# Side-chain swaps in a minibinder for anthranilate 1,2-dioxygenase

The target was the small subunit of anthranilate 1,2-dioxygenase from Burkholderiaceae.

Target sequence: MSSTTTRFPDIEVDARIQACISRLNAHYCSAIDNGDLDRWPTFFADDCTYRILTRADFDAGRDFGIWFCNTRGMLLDRVSSIQSVNVFEPHVYRHVIGPTEITGIDADGTIRCETSYMVVRTGYEGAMVVFSAGRYVDAVSMEGDAALLRERTVVTDSCRYDTLVALPL

Starting binder: SEKEEYLQKIVQIVLQEALGLFKMDEGYKKERKKELKKNPSLLGSREDIKKGVKKYKGYFMEDMWENNVMPRVDKVLDEIFKEIEQ

Every structure and binding effect described here was computed, not measured.

## L21F, F22I and M61L

Binder L21 lay against target R78, S81, I82 and F88, and binder F22 against target F68. M61 touched target V87 and E89, with a backbone hydrogen bond to V87.

In the model, these swaps rendered the binder less sticky, and the starting design remained the incumbent. The mutant could not be placed reliably, leaving the cause unclear.

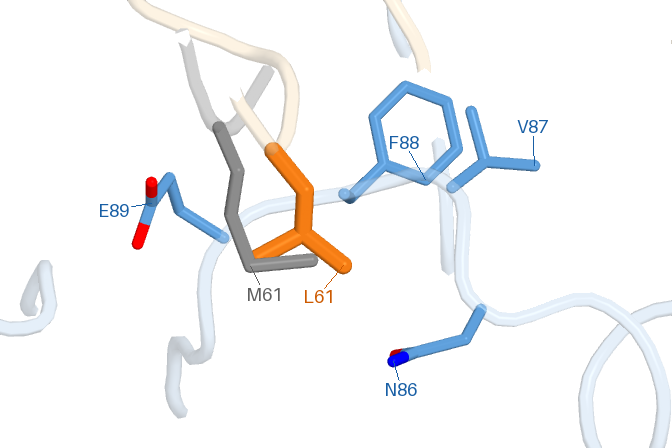
M61L beside target V87, F88 and E89, with the old side chain gray, the new one orange and target residues blue. In every panel, a dashed line is a polar contact in that particular model; a bond that most other predictions lack is treated as absent in the text.

## L21W and K55F

Binder L21 sat among target R78, S81, I82 and F88, while K55 had no lasting contact.

With these swaps, predicted binding came out far weaker than for the incumbent, which stayed. No dependable pose emerged. Tryptophan may have been too bulky for leucine's site, although K55F was not tested separately.

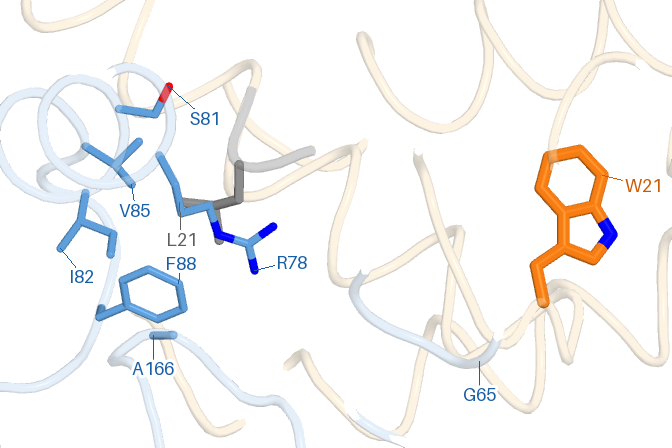
L21W, overlaid on the earlier design's pose, near target R78, I82 and F88.

## L21R, Y28L and F60R

Besides L21, this mutant changed binder Y28, which touched target F64 and hydrogen-bonded to G65's backbone, and F60, which covered target V87, F88 and L164.

Together, the swaps were predicted to be highly detrimental and were dropped. The pose was uncertain, but placing charges against largely nonpolar surfaces was plausibly costly.

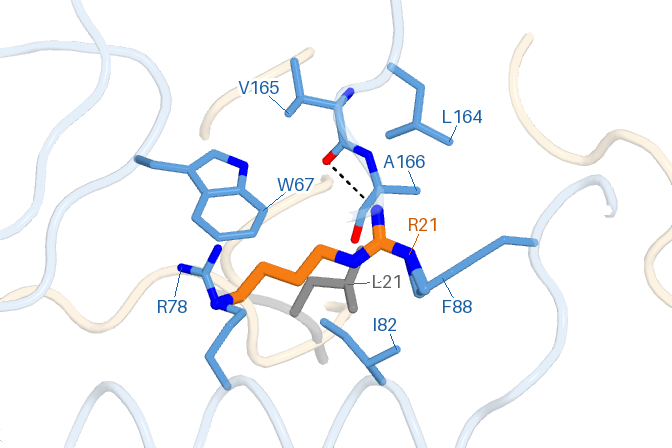
L21R near target I82, F88 and L164.

## Q8N, G58K, Y59E and M61I

Binder Q8 grazed target R160, Y161 and D162, and G58 grazed E89. Y59 touched target R121, F131 and L164 and paired backbones with E89, as M61 did with V87.

The swaps made the modelled binder stickier, and this mutant became the incumbent. N8 met target R160 and hydrogen-bonded to Y161's backbone, while K58 remained peripheral. E59 traded the tyrosine's contacts for target T163, and I61 kept the V87 bond. Elsewhere, binder E2 gained a salt bridge to target R62, and L21 left R78 and S81. Better anchoring of the first helix may have helped, but no swap was isolated.

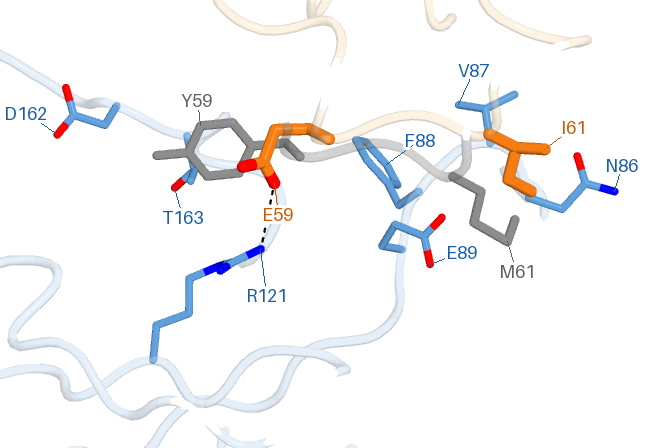
Y59E and M61I near target V87, E89, R121 and T163.

## N8E, K9L, Y28F and R32W

Binder N8 bonded to target Y161, while K9 formed a salt bridge with D57 and a hydrogen bond to F64's backbone. Binder Y28 touched target F64 and M74, and R32 also leaned on F64.

Computed binding came out much weaker, so the incumbent stood. The mutant's placement was unreliable. Leucine could not reproduce lysine's polar bonds, one possible explanation among several.

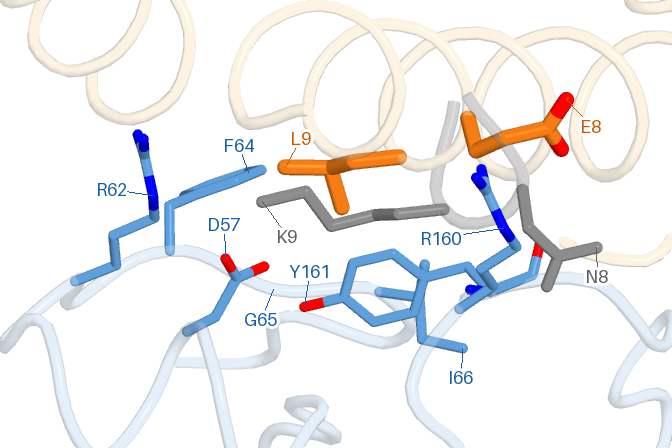
K9L and N8E near target D57, F64, R160 and Y161.

## Y6F and M64N

Binder Y6 rested on target R62, and binder M64 on target V87.

This pair was predicted to be very harmful and was discarded. No trustworthy pose resulted. Asparagine may have covered the nonpolar valine poorly, though losing the tyrosine hydroxyl could also have mattered.

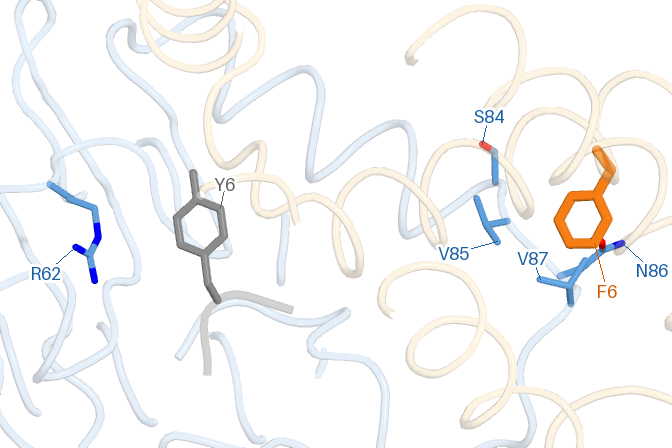
Y6F, overlaid on the earlier design's pose, with target R62 and V87.

## Q12M, Y56H and F60Y

Binder Q12 touched target I66, L164 and V165 and hydrogen-bonded to the T163 and V165 backbones. Y56 touched target D162 and T163 and bonded to Y161's backbone, while F60 lay on V87.

In the model, these swaps left the binder far less sticky, and none was kept. The pose was unresolved. Methionine lacked the amide that bonded to the target backbone, a plausible contributor.

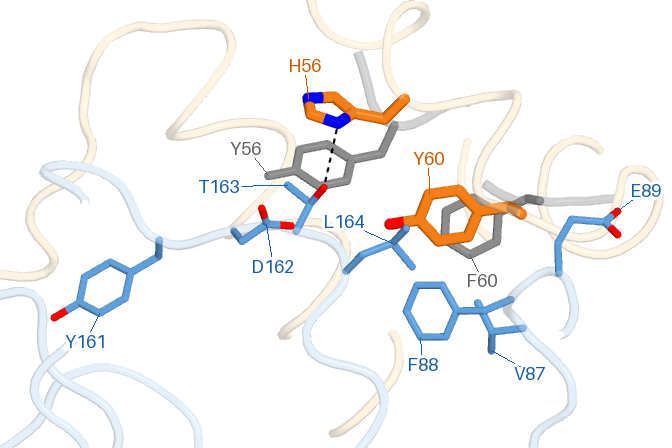
Y56H and F60Y near target V87, Y161, D162 and T163.

## E31R and E59V

Binder E31 lay against target F64 and F68, and E59 against target T163.

With both replaced, predicted binding fell far below that of the incumbent, which remained. The mutant had no reliable placement, and the earlier contacts did not explain so large a loss.

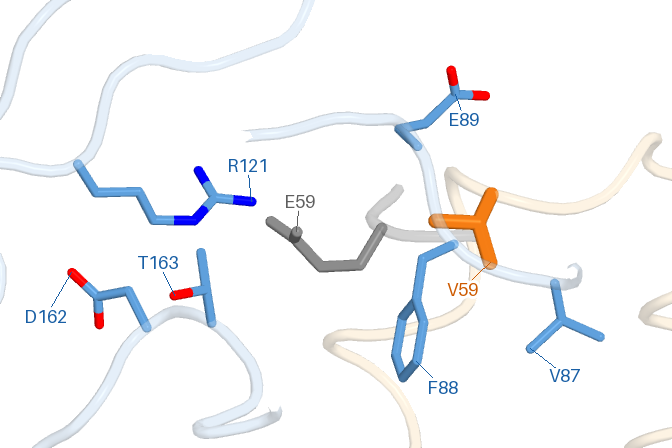
E59V, overlaid on the earlier design's pose, near target E89, R121 and T163.

## Y56E and I61P

Binder Y56 engaged target Y161, D162 and T163, while I61 touched V87 and paired backbones with it.

Applied to the incumbent, these swaps were predicted to be beneficial and were carried forward. Yet E56 only brushed target D162, T163 and L164, and P61, lacking a backbone NH, kept no steady contact. Binder L21 also left target I82. The contacts did not account for the gain.

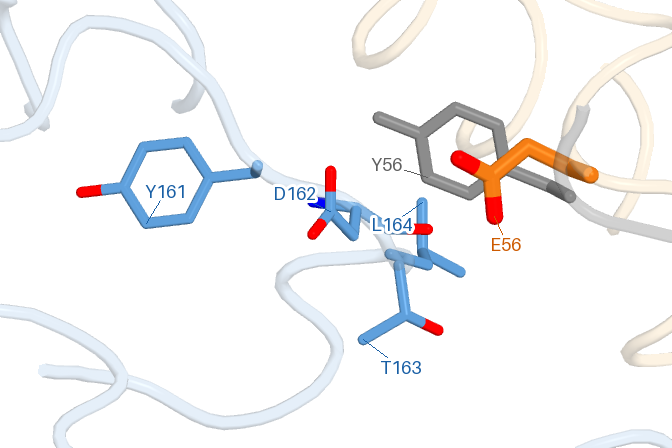
Y56E beside target Y161, D162, T163 and L164.

## Q12N and L21P

Binder Q12 still bonded to the target's T163 and V165 backbones, and L21 touched target V85 and F88.

The swaps rendered the modelled binder much less sticky and were rejected. No convincing pose was found. Asparagine retained the amide but perhaps lacked the reach, while proline may have distorted the binder's loop.

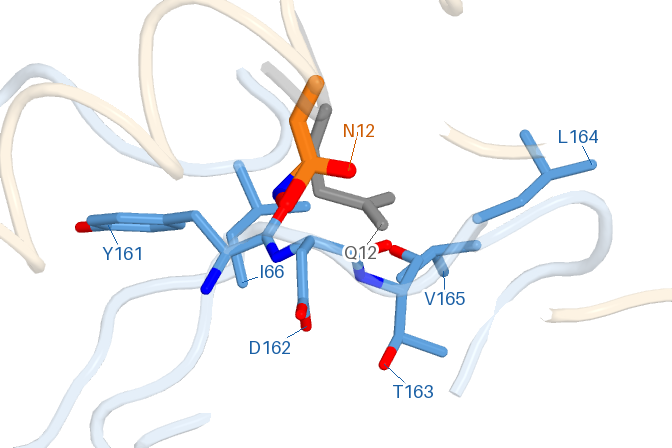
Q12N near target I66, T163 and V165.

## F22V and E56L

Binder F22 now rested on target R78, while E56 skimmed D162, T163 and L164.

With these swaps, computed binding came out stronger, making this mutant the incumbent. V22 kept the R78 contact, and L56 settled against target D162 and T163. Binder L21 regained target I82, and N8's hydrogen bond moved to C159's backbone. Closer packing probably helped, although neither swap could be credited alone.

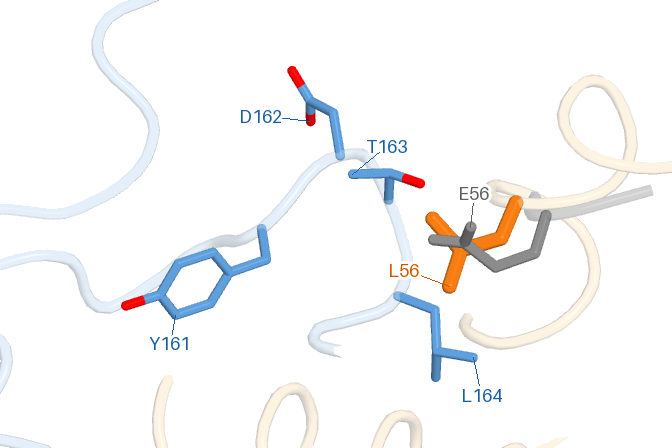
E56L beside target D162, T163 and L164.

## E2T, Q12H and L15Q

Binder E2 formed a salt bridge with target R62, Q12 bonded to T163 and V165, and L15 covered L164.

The combination was predicted to be strongly detrimental, and the incumbent held. T2 scarcely reached target R62, H12 touched I66 and Y161 without the backbone bonds, and Q15 lost steady contact. Losing these anchors along the first helix likely outweighed gains such as binder Q16's hydrogen bond to target W67.

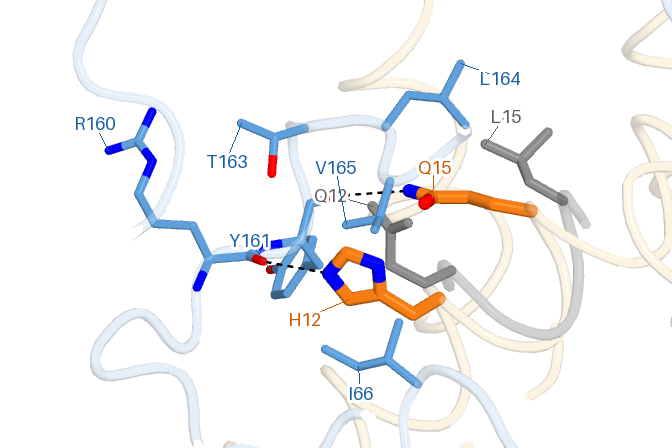
Q12H and L15Q near target I66, Y161, L164 and V165.

## E5D, L19A and P61I

Binder E5 touched target C159, L19 touched V87, and P61 only grazed V87.

In the model, these swaps made the binder stickier, and the mutant took over as incumbent. D5 and A19 made only marginal contact, but I61 restored the backbone bond to target V87 and nestled against V87, F88 and E89. Binder E4 gained a salt bridge to target R160, and L21 reached A166. The restored pairing may have contributed, but proline had featured in an earlier gain, so isoleucine's benefit probably depended on its surroundings.

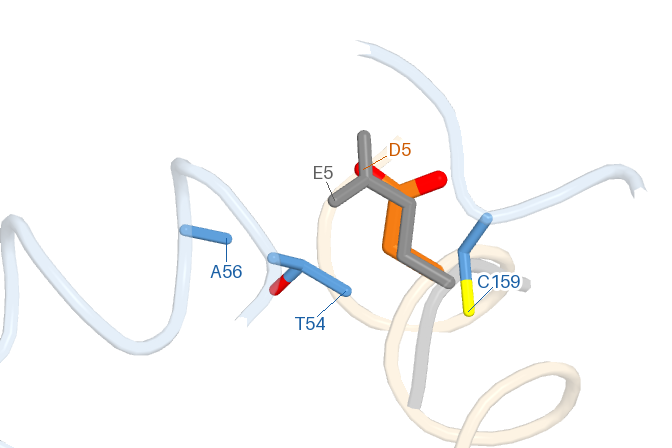
E5D near target A56 and C159.

## L15F, L21P, L56N and F60M

Binder L15, L21 and F60 all touched target L164. L21 also reached target I82, V85, F88 and A166, and F60 reached V87 and F88. L56 lay against target D162 and T163.

Predicted binding came out far weaker, leaving the incumbent in place. F15 kept target L164, but P21 touched only S81, N56 disengaged, and M60 retained just V87 and F88. Thinner coverage of the hydrophobic patch was a likely cause.

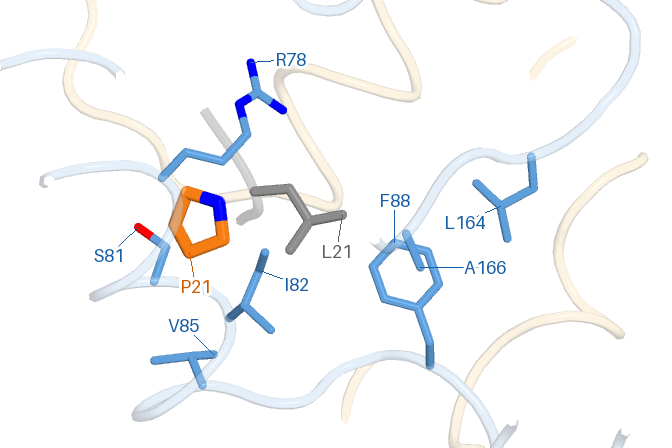
L21P among target S81, I82, F88 and L164.

## Y6I, Q12L and N39D

Binder Y6 leaned on target R62, which N39 only brushed. Q12 bonded to the target's T163 and V165 backbones.

These swaps were predicted to be severely detrimental and were not kept. I6 and D39 had no lasting contacts, and L12 touched target I66, Y161 and T163 without hydrogen bonding. Binder E2's salt bridge also disappeared. As with the other replacements for Q12, losing glutamine's combination of reach and amide may have mattered.

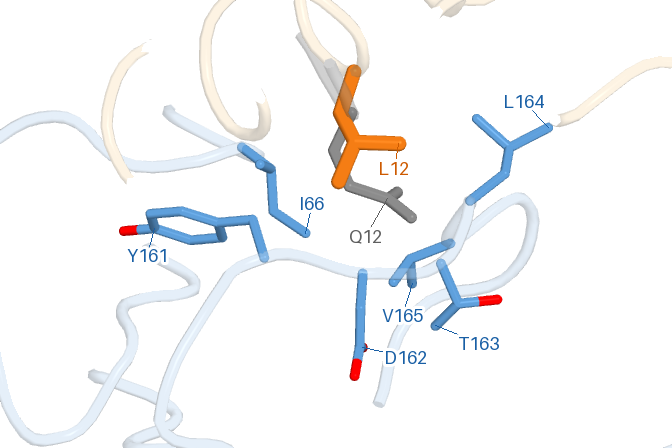
Q12L near target I66, Y161, T163 and V165.

## The resulting design

The best design carried E5D, Q8N, L19A, F22V, Y56L, G58K, Y59E and M61I. Its modelled interface was confident, and its predicted binding was far stronger than the starting design's.

Final binder: SEKEDYLNKIVQIVLQEAAGLVKMDEGYKKERKKELKKNPSLLGSREDIKKGVKKLKKEFIEDMWENNVMPRVDKVLDEIFKEIEQ

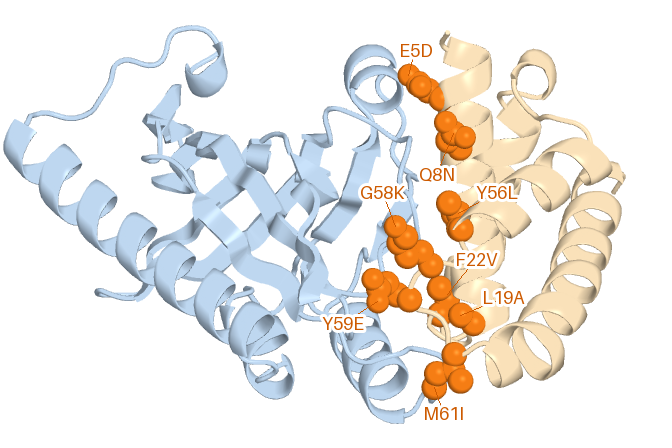
The final complex, with the target pale blue, the binder pale orange and side chains differing from the start as orange spheres.

## What the target wanted

The predictions favored nonpolar side chains at binder L15, L21, F60, I61 and M64, covering the patch around target V87, F88 and L164. They also favored glutamine at binder position 12, bonding to the target's T163 and V165 backbones, and binder Y28, E31 and R32 around target F64.

Complementary charges completed the final model: binder E2, E4, K9, K58 and E59 paired with target R62, R160, D57, D162 and R121, respectively. Binder positions 59 and 61 also paired backbones with target E89 and V87, although positions 56, 59 and 61 had tolerated quite different side chains.

The predictions argued against replacing Q12, L21 or F60, and against adding charged or polar groups over the hydrophobic patch. Every mutant that altered one of those three residues fared worse, but each carried other swaps too, so their individual importance remained an inference.